The target was diphthamide biosynthesis protein 3.

Target sequence: MSDDEGISIYDEVEIEDMTFDEAMGVYQFPCPCGDKFQITLEDLLDEQDIAVCPSCSLMIRVIFDLDDLPKPPTSGASGGQVPITA

Starting antibody Fv, numbered sequentially along its heavy (H:) and light (L:) chains: VH: QVQLQESGPGLVKPSETLSVTCTVSGGSVSAPGVILGWIRQPPGKGLEWIGSILQSKHTQYNPSLKSRVTISVDTSKNQFSLKLSSVTAADTAVYYCARSSGKYIKSGGRSRRLKHFHWGQGTLVTVSS VL: DIQMTQSPSTLSASVGDSVTITCRASQSIYKRLAWYQQKPGKAPKLLIYKAKYLESGVPSRFSGSGSGTEFTLTISSLQPDDFATYYCQQDLDLGWTFGQGTKLEIK

Predicted complex (target, then binder):
């Protein structure tokens, strides 16, 4: 049990060193367990910076500038966001 | 400070099992993100990775040693151990334990660069009849 | 298993020289590469991690570069304390495989 308040990350990884899977919309980086850390472009645009390995739950912090991210295509009318009720 | 201390038999006879234990202080063998490993160095030769274990769960062993190697973790004593079976003179080496740990960050905070990798001082194990 | 090939095996140089040691991985390891210094009778000492970052307390005359499969350690303006054996090591997976080592000797 750690003495610190916070989360344990395996490492920090610059986004330029990650691979973007366009089909899934995720950035990926190899995990030492054999799987890959994942974070979606959507999460990065929402200023989330923790990628998680789905197999072993290790975490990395992704180092990026928000302005350098690819922007998603706009597809709908502005202001037409779907409300979240629950 | 994290410290690692190997404890080994000094001398092992051929065909027997070599066993070395690493005691960790100042850090846990079971903390999230911890990788524990063993490395050896035969006299006058280079460093050879033996095997590693992530969070007491995921293992990888050197293919040349895989059939003879076991790494185990004892969380109650904060120790981890190497067993190498069927030893020969070629297994004479200084045996090092090592620990890699994760960094702590506060939620939404900045990480600090901390020393995350520690070696033991090494223990010589000689295989001789 | 990821294999690391290091060159040269031995390097002779004088105080004040700059030297470069090369490490090659059998497959891309991204930037998951460390450099160690080892002196006789001592455990290896970490110099550089993630290909280019200096460990705390390591002099700035040490530098690392590279990514993918090709990596270099450069020591500029060699000091007497720098004559030692150097190893590269990958940590992309749990196989912490090392290069064969480079012995840096005083000329």
């Amino acid at each position: 049990m750690s003495d610190d308040e916070g989360i344990s990350i395996y490492d920090e990884v610059e986004i330029e060193d990650m691979t973007f899977d366009e089909a899934m919309g995720v950035y990926q980086f190899p995990c030492p367990c054999g799987d890959k850390f994942q974070i979606t472009l959507e999460d990065l645009l929402d200023e989330q910076d923790i990628a998680v390995c789905p197999s072993c739950s290790l975490m990395i912090r992704v180092i990026f500038d928000l302005d350098d991210l690819p922007k998603p295509p706009t597809s709908g009318a502005s202001g037409g966001q779907v409300p979240i009720t629950a | 400070q994290v410290q690692l201390q190997e404890s080994g038999p000094g001398l092992v006879k051929p065909s027997e099992t070599l066993s070395v234990t690493c005691t960790v202080s100042g850090g846990s063998v079971s903390a999230p993100g911890v990788i524990l490993g063993w490395i050896r160095q035969p006299p006058g030769k280079g460093l050879e990775w033996i095997g590693s274990i992530l969070q007491s769960k995921h293992t990888q062993y050197n293919p040349s040693l895989k059939s003879r190697v076991t790494i185990s973790v004892d969380t109650s004593k904060n120790q981890f151990s190497l067993k190498l079976s069927s030893v020969t003179a070629a297994d004479t080496a200084v045996y090092y334990c090592a620990r890699s740990s994760g960094k702590y960050i506060k939620s939404g905070g900045r990480s600090r660069r901390l020393k995350h990798f520690h070696w033991g001082q090494g223990t010589l194990v000689t295989v001789s009849s | 298993d990821i294999q690391m090939t290091q060159s040269p095996s031995t390097l002779s140089a004088s105080v004040g020289d700059s030297v470069t040691i090369t490490c090659r991985a059998s497959q891309s390891i991204y930037k998951r590469l460390a450099w160690y210094q080892q002196k006789p009778g001592k455990a290896p000492k970490l110099l550089i991690y993630k290909a280019k970052y200096l460990e705390s307390g390591v002099p700035s005359r040490f530098s690392g570069s590279g990514s993918g499969t090709e990596f270099t350690l450069t020591i500029s303006s060699l000091q007497p304390d720098d004559f030692a054996t150097y190893y590269c090591q990958q940590d992309l997976d749990l196989g912490w495989t090392f290069g064969q080592g480079t012995k840096l000797e005083i000329k």

All structures and effects described here came from computation, and none was measured in an experiment.

## Mutant 1: H:L54W/H:H58D

H:L54W/H:H58D was predicted to destabilize the complex severely relative to the starting design. In CDR-H2, H:Leu54 had packed against target Cys33 and Leu58, and H:His58 against target Cys33 and Cys56. The mutant could not be placed reliably, so its contacts were unknown. A bulky indole or a carboxylate may have suited this largely nonpolar patch poorly, but the two effects could not be separated.

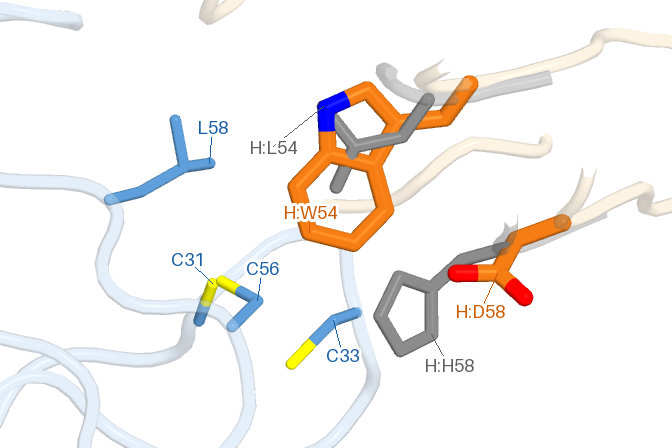
H:L54W/H:H58D near target Cys31, Cys33, Cys56 and Leu58, with old side chains gray, new ones orange and target residues blue. Each close-up shows one of several predicted models, with close polar atoms joined by dashes; the discussion ignores those that don't recur across predictions.

## Mutant 2: H:Q55F/H:K106N

H:Q55F/H:K106N left predicted binding about the same. Both original residues had only grazed the target. H:Phe55 now rested on target Leu58, and H:Asn106 in CDR-H3 hydrogen-bonded to the backbone of target Gly6. H:Leu54 meanwhile exchanged target Leu58 for Cys56, so some of the new packing may merely have replaced the old. The starting design remained the running best.

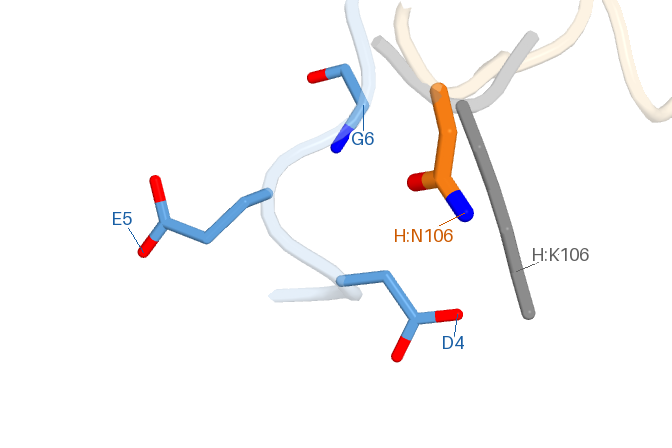
H:K106N beside target Asp4, Glu5 and Gly6.

## Mutant 3: H:S100L

H:S100L was computed to be unfavorable. This CDR-H3 serine had made no persistent contact, and leucine reached only the edge of target Tyr10. The larger side chain added little packing, though the contacts did not explain why it did harm.

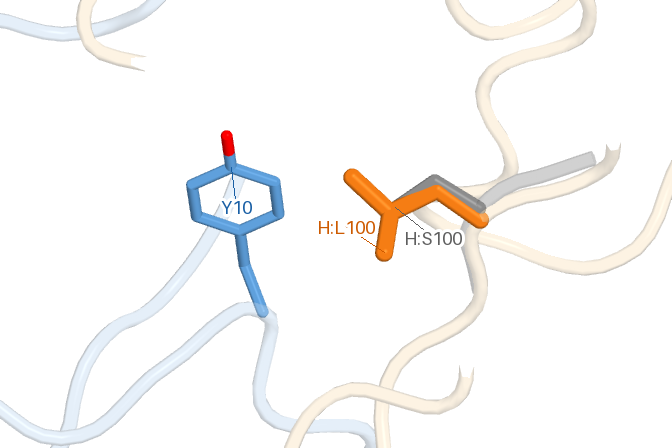
H:S100L beside target Tyr10.

## Mutant 4: H:I105G/L:R32I

With H:I105G/L:R32I, the antibody was less likely to bind, by the model. H:Ile105 had formed a main-chain hydrogen bond with target Ile7 and packed against Ile9, and glycine kept neither interaction. In CDR-L1, L:Arg32 had hydrogen-bonded to target Tyr10 and formed a salt bridge with Asp11, whereas isoleucine preserved only its packing against Phe29. Either set of losses could have accounted for the decline.

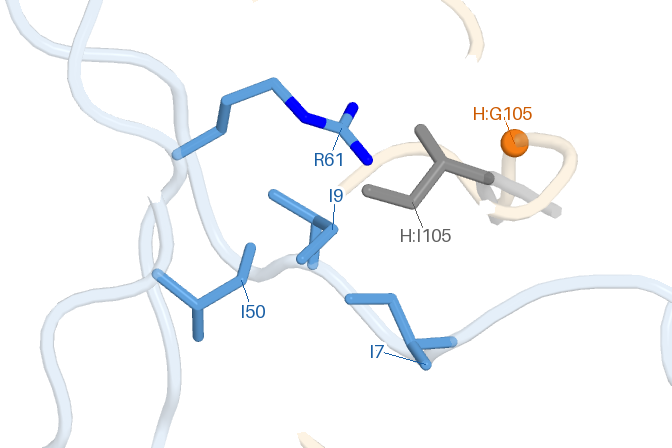
H:I105G with target Ile7, Ile9, Ile50 and Arg61.

## Mutant 5: H:P32G

H:P32G was computed to be neutral and was not kept. The CDR-H1 proline had brushed target Ser8, and glycine formed a hydrogen bond to that residue through its backbone. Greater loop flexibility may have offset the value of the new bond.

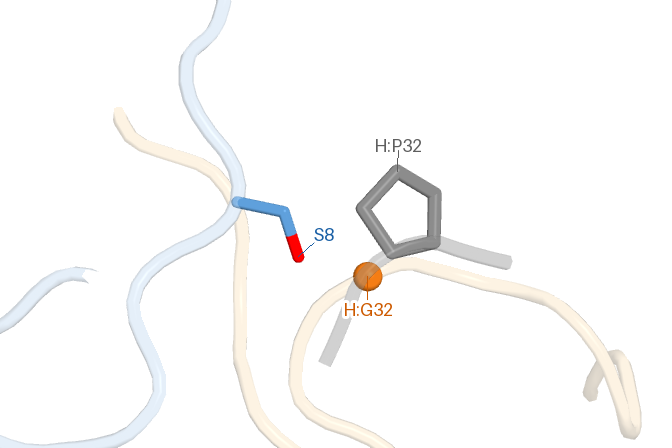
H:P32G beside target Ser8.

## Mutant 6: L:Y30V

L:Y30V was predicted neither to stabilize nor to destabilize the complex appreciably. The CDR-L1 tyrosine had lain against target Phe29 and Pro30, while valine lay against Phe29 and Asp17. A small nonpolar side chain apparently served as well as the aromatic ring.

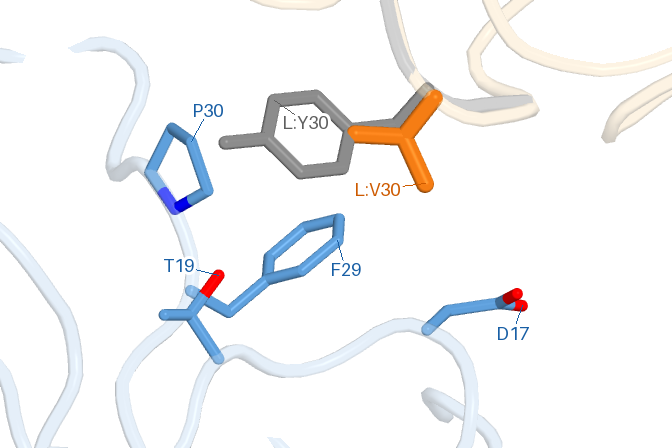
L:Y30V with target Asp17, Thr19, Phe29 and Pro30.

## Mutant 7: L:L92F

The L:L92F mutant was about as likely to bind as the running best, by the model. Both leucine and phenylalanine at this CDR-L3 position packed against target Pro30. Elsewhere, the light chain gained contacts with target Tyr10 and Asp11 while the heavy chain lost some with Cys33 and Ile7, which suggested an even trade.

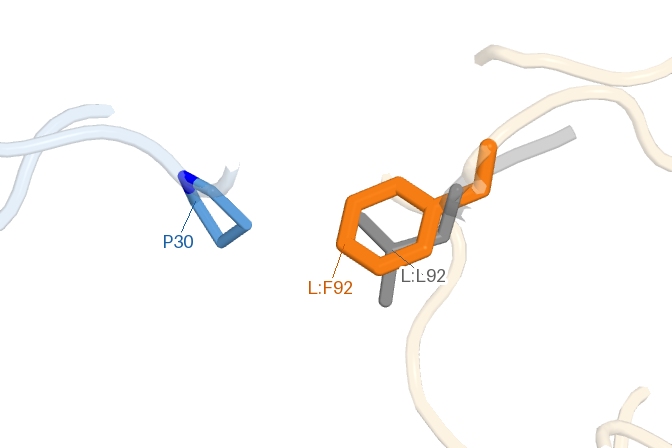
L:L92F beside target Pro30.

## Mutant 8: L:Y30D

L:Y30D was predicted to diminish binding sharply. Tyrosine had covered target Phe29 and Pro30, and with aspartate no dependable arrangement of the complex emerged. Since valine had been tolerated, loss of the ring alone was an unlikely cause. More plausibly, a negative charge was costly beside nonpolar residues and near target Asp17.

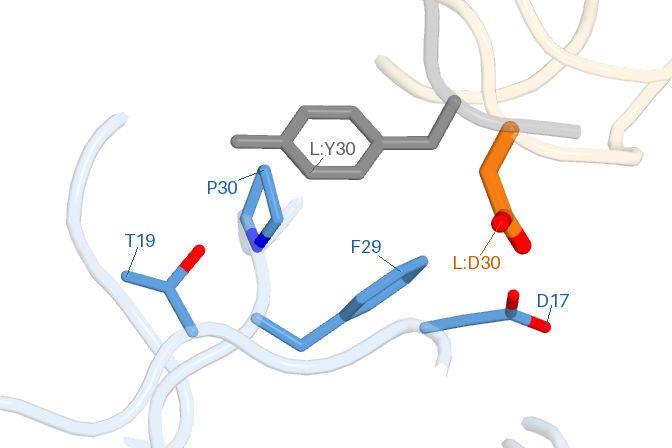
L:Y30D with target Asp17, Thr19, Phe29 and Pro30.

## Mutant 9: H:L54N/H:I105V

H:L54N/H:I105V was computed to be highly unfavorable, and its binding geometry was too uncertain to interpret. Asparagine put a polar amide where leucine had met target Cys33 and Leu58, while valine shortened the side chain that had met target Ile9. Both mutants lacking H:Leu54 had fared very badly, hinting that it mattered, although each carried a second mutation.

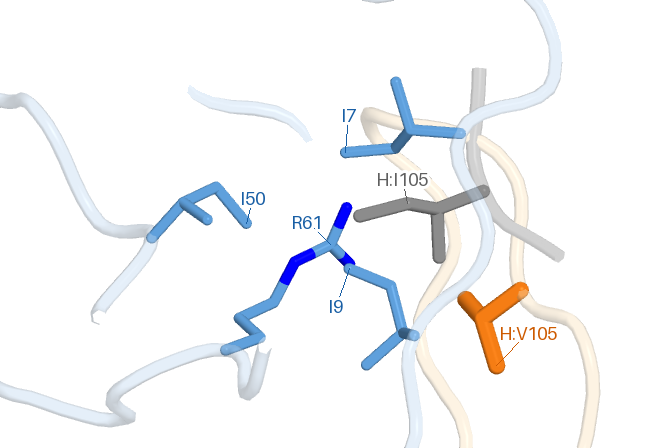
H:I105V with target Ile7, Ile9, Ile50 and Arg61.

## Mutant 10: H:K115P

H:K115P was predicted to stabilize the complex, and this mutant became the running best. The CDR-H3 lysine had held no lasting contact, whereas proline packed against target Tyr10 and Asp11. The antibody also shifted on the target. H:Arg99 gained a salt bridge with target Asp4, H:Arg113 reached Ile9 and H:Leu54 reached Cys56. In exchange, H:Lys103 lost its main-chain bond with target Ile9, and H:Tyr104 left Ile7 and Ser8.

Proline offers a compact nonpolar ring and restricts the backbone, so the benefit may have come from both direct packing and a reshaped loop.

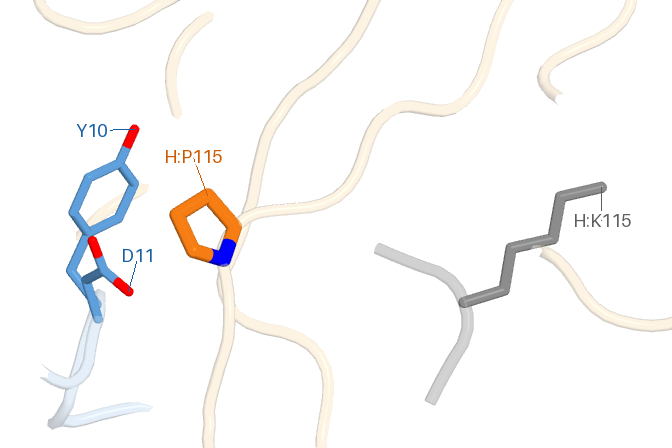
H:K115P with target Tyr10 and Asp11, the old binder superimposed on the new pose.

## Mutant 11: H:A31N

Added to the new running best, H:A31N made no clear difference to predicted binding. The CDR-H1 alanine had packed against target Asp4, while asparagine only skimmed Asp4, Glu5 and Gly6. A new contact between H:Ser56 and target Cys56 may have compensated. The mutation was not retained.

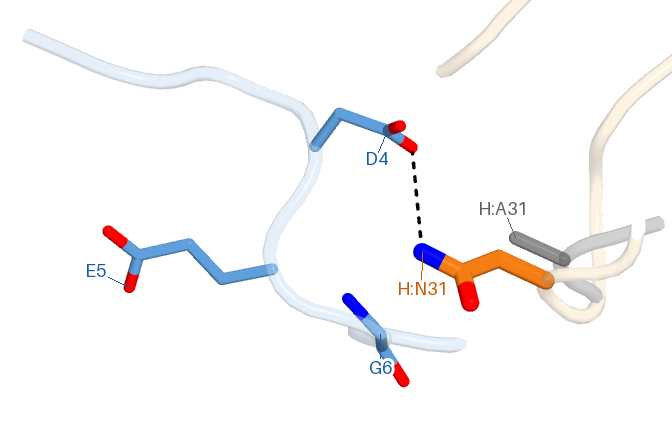
H:A31N beside target Asp4, Glu5 and Gly6.

## Mutant 12: L:Y30V

L:Y30V, now in the presence of H:Pro115, was again computed to be neutral. Valine kept the tyrosine's contacts with target Asp17 and Phe29 but gave up Pro30, which L:Leu92 then covered. The position thus tolerated valine in both backgrounds, though tyrosine stayed in the running best.

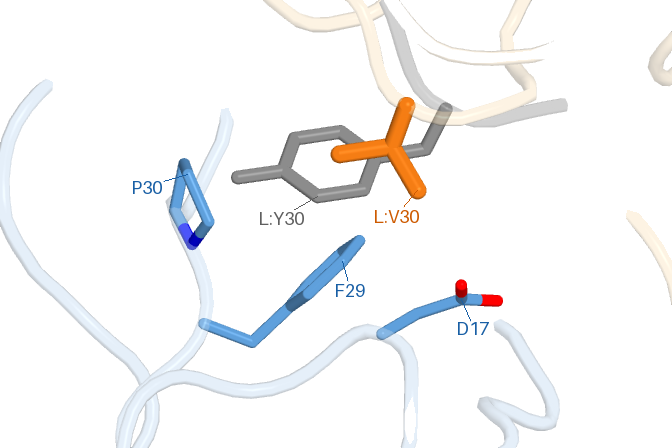
L:Y30V with target Asp17, Phe29 and Pro30.

## Mutant 13: L:D91N/L:D93T

L:D91N/L:D93T was predicted to boost binding, and both mutations joined H:K115P in the running best. Before and after, these CDR-L3 positions made only glancing contact with target Tyr10 and Pro32, respectively. Elsewhere, H:Ser56 gained packing against target Cys56, and one hydrogen bond from the H:Arg113 backbone to target Glu12 was lost.

These small changes did not explain the gain. The pair removed two negative charges facing an acidic target, so reduced repulsion was a reasonable inference, but neither mutation could be credited alone.

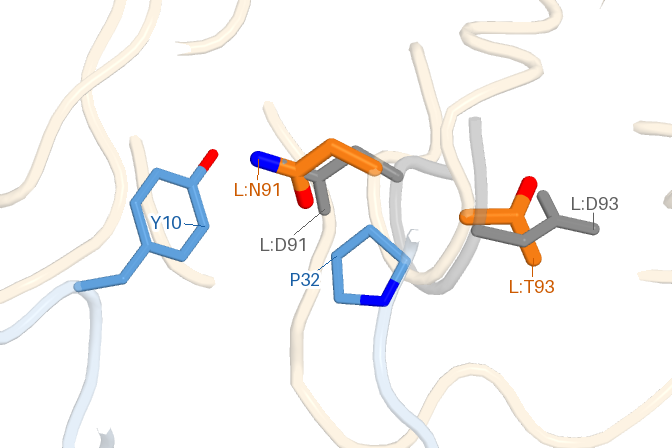
L:D91N/L:D93T with target Tyr10 and Pro32.

## Mutant 14: H:H58R/H:K103T

H:H58R/H:K103T made binding less likely, by the model. H:His58 had packed against target Cys33, Ser55 and Cys56. Arginine hydrogen-bonded to the backbones of the first two but packed only against Cys33. H:Thr103, unlike the lysine it replaced, engaged target Ile9 through packing and a main-chain bond.

The antibody moved, gaining contacts with target Gly6 and Ile7 but losing the salt bridge from H:Arg112 to target Glu12. The new hydrogen bonds apparently did not repay the losses at target Glu12 and Cys56.

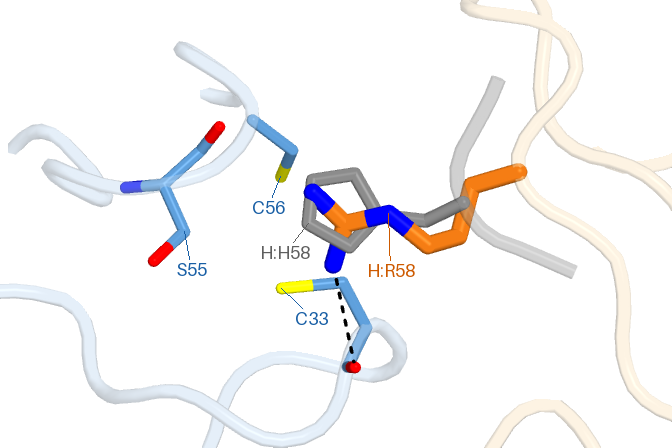
H:H58R with target Cys33, Ser55 and Cys56.

## Mutant 15: L:T93M

L:T93M was predicted to destabilize the complex. Threonine had lightly touched target Pro32, and the longer methionine packed against Cys31. Although L:Arg32 also gained contact with target Phe29, H:Arg113 lost its salt bridge with target Asp3, and L:Lys50 its packing against Asp11. These indirect losses may have outweighed the local gain.

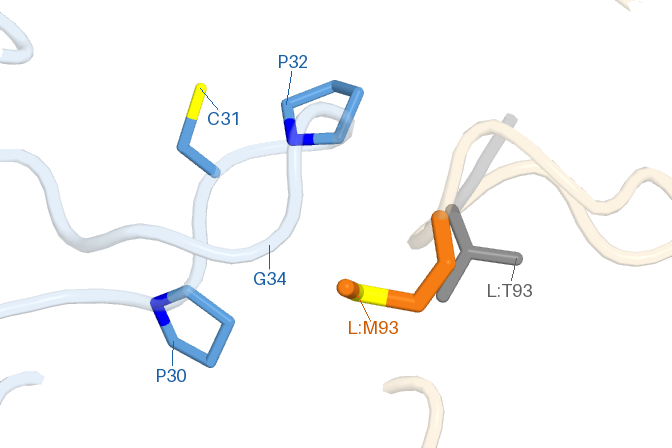
L:T93M with target Pro30, Cys31, Pro32 and Gly34.

## Mutant 16: H:S100L/H:R113T

The computed effect of H:S100L/H:R113T was negligible, and the pair was not kept. H:Ser100 by now both packed against and hydrogen-bonded to target Tyr10, and leucine retained only the packing. H:Thr113 lost the arginine's salt bridge with target Asp3 but preserved its packing against Ile9 and its backbone-to-backbone bond with Glu12. H:S100L had been unfavorable in the starting design, so either the altered background or the accompanying threonine presumably made the difference.

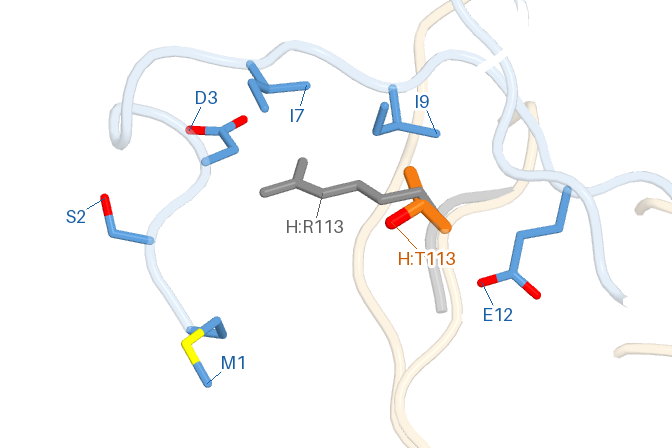
H:R113T with target residues including Asp3, Ile9 and Glu12.

## Mutant 17: H:G102I/H:R113E

H:G102I/H:R113E was predicted to diminish binding greatly. H:Ile102, like the glycine before it, made only marginal contact. H:Glu113 lost all of the arginine's interactions with target Asp3, Ile9 and Glu12. The antibody repositioned, gaining contacts through H:Lys103 and H:Tyr104 but losing the bond from H:Ser100 to target Tyr10.

Since threonine had been tolerated in the preceding pair, repulsion between glutamate and the acidic target seemed a likelier cause than the missing salt bridge alone. Replacing the glycine might also have strained the loop.

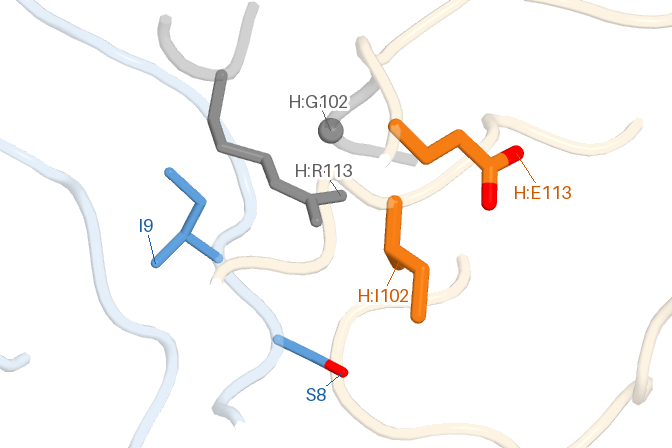
H:G102I/H:R113E with target Ser8 and Ile9, the old binder superimposed on the new pose.

## Mutant 18: H:H58I/L:R32Y

H:H58I/L:R32Y left the predicted stability of the complex essentially unchanged. H:Ile58 kept the histidine's packing against target Cys33 and Cys56, though not Ser55. L:Tyr32 replaced the arginine's salt bridge to target Asp11 with a hydrogen bond and added packing against Phe29. Preserving the main partners by different chemistry appeared sufficient to match the running best, but not to displace it.

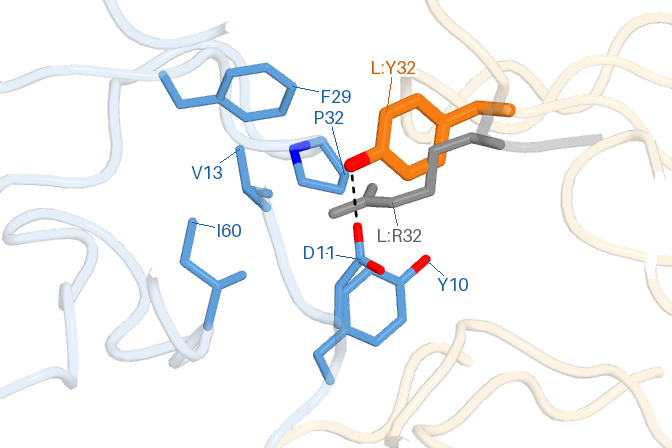
L:R32Y with target residues including Tyr10, Asp11 and Phe29.

## The final design and what the target favored

The best design overall carried H:K115P/L:D91N/L:D93T. By the model, it was far more likely to bind than the starting antibody, and its interface was predicted with confidence.

Final sequence: VH: QVQLQESGPGLVKPSETLSVTCTVSGGSVSAPGVILGWIRQPPGKGLEWIGSILQSKHTQYNPSLKSRVTISVDTSKNQFSLKLSSVTAADTAVYYCARSSGKYIKSGGRSRRLPHFHWGQGTLVTVSS VL: DIQMTQSPSTLSASVGDSVTITCRASQSIYKRLAWYQQKPGKAPKLLIYKAKYLESGVPSRFSGSGSGTEFTLTISSLQPDDFATYYCQQNLTLGWTFGQGTKLEIK

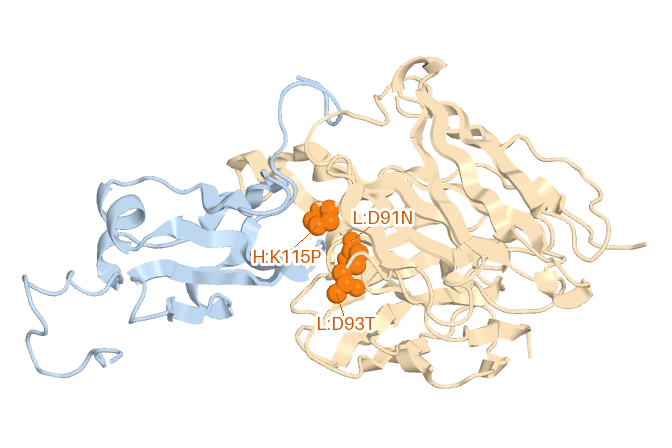
The whole final complex, with the target pale blue, the binder pale orange and the side chains of H:K115P/L:D91N/L:D93T as orange spheres.

The predictions favored compact packing around target Tyr10, supplied by H:Ile35, H:Ser100 and H:Pro115, together with positive side chains facing the acidic residues nearby. L:Arg32 and L:Lys50 paired with target Asp11, H:Arg110 and H:Arg112 with Glu12, and H:Arg113 with Asp3. Not every charge seemed essential, since L:Tyr32 and H:Thr113 were tolerated in double mutants. In CDR-L3, the neutral polar pair L:Asn91 and L:Thr93 was preferred to two aspartates.

Two largely nonpolar patches completed the modelled interface. Target Cys33 and Cys56 were suited by H:Leu54 alongside H:His58 or H:Ile58. Target Phe29, Pro30 and Pro32 were covered by L:Tyr30, L:Leu92 and L:Leu94, with valine an acceptable substitute for the tyrosine.

The predictions argued most consistently against added negative charge, as every mutant that introduced it fared far worse, although only L:Y30D isolated such a change. They also disfavored L:Met93 and the double mutants that replaced H:Leu54 or H:Ile105. Overall, they favored a binder that kept its nonpolar packing, carried proline near the end of CDR-H3 and presented few carboxylates to this acidic target.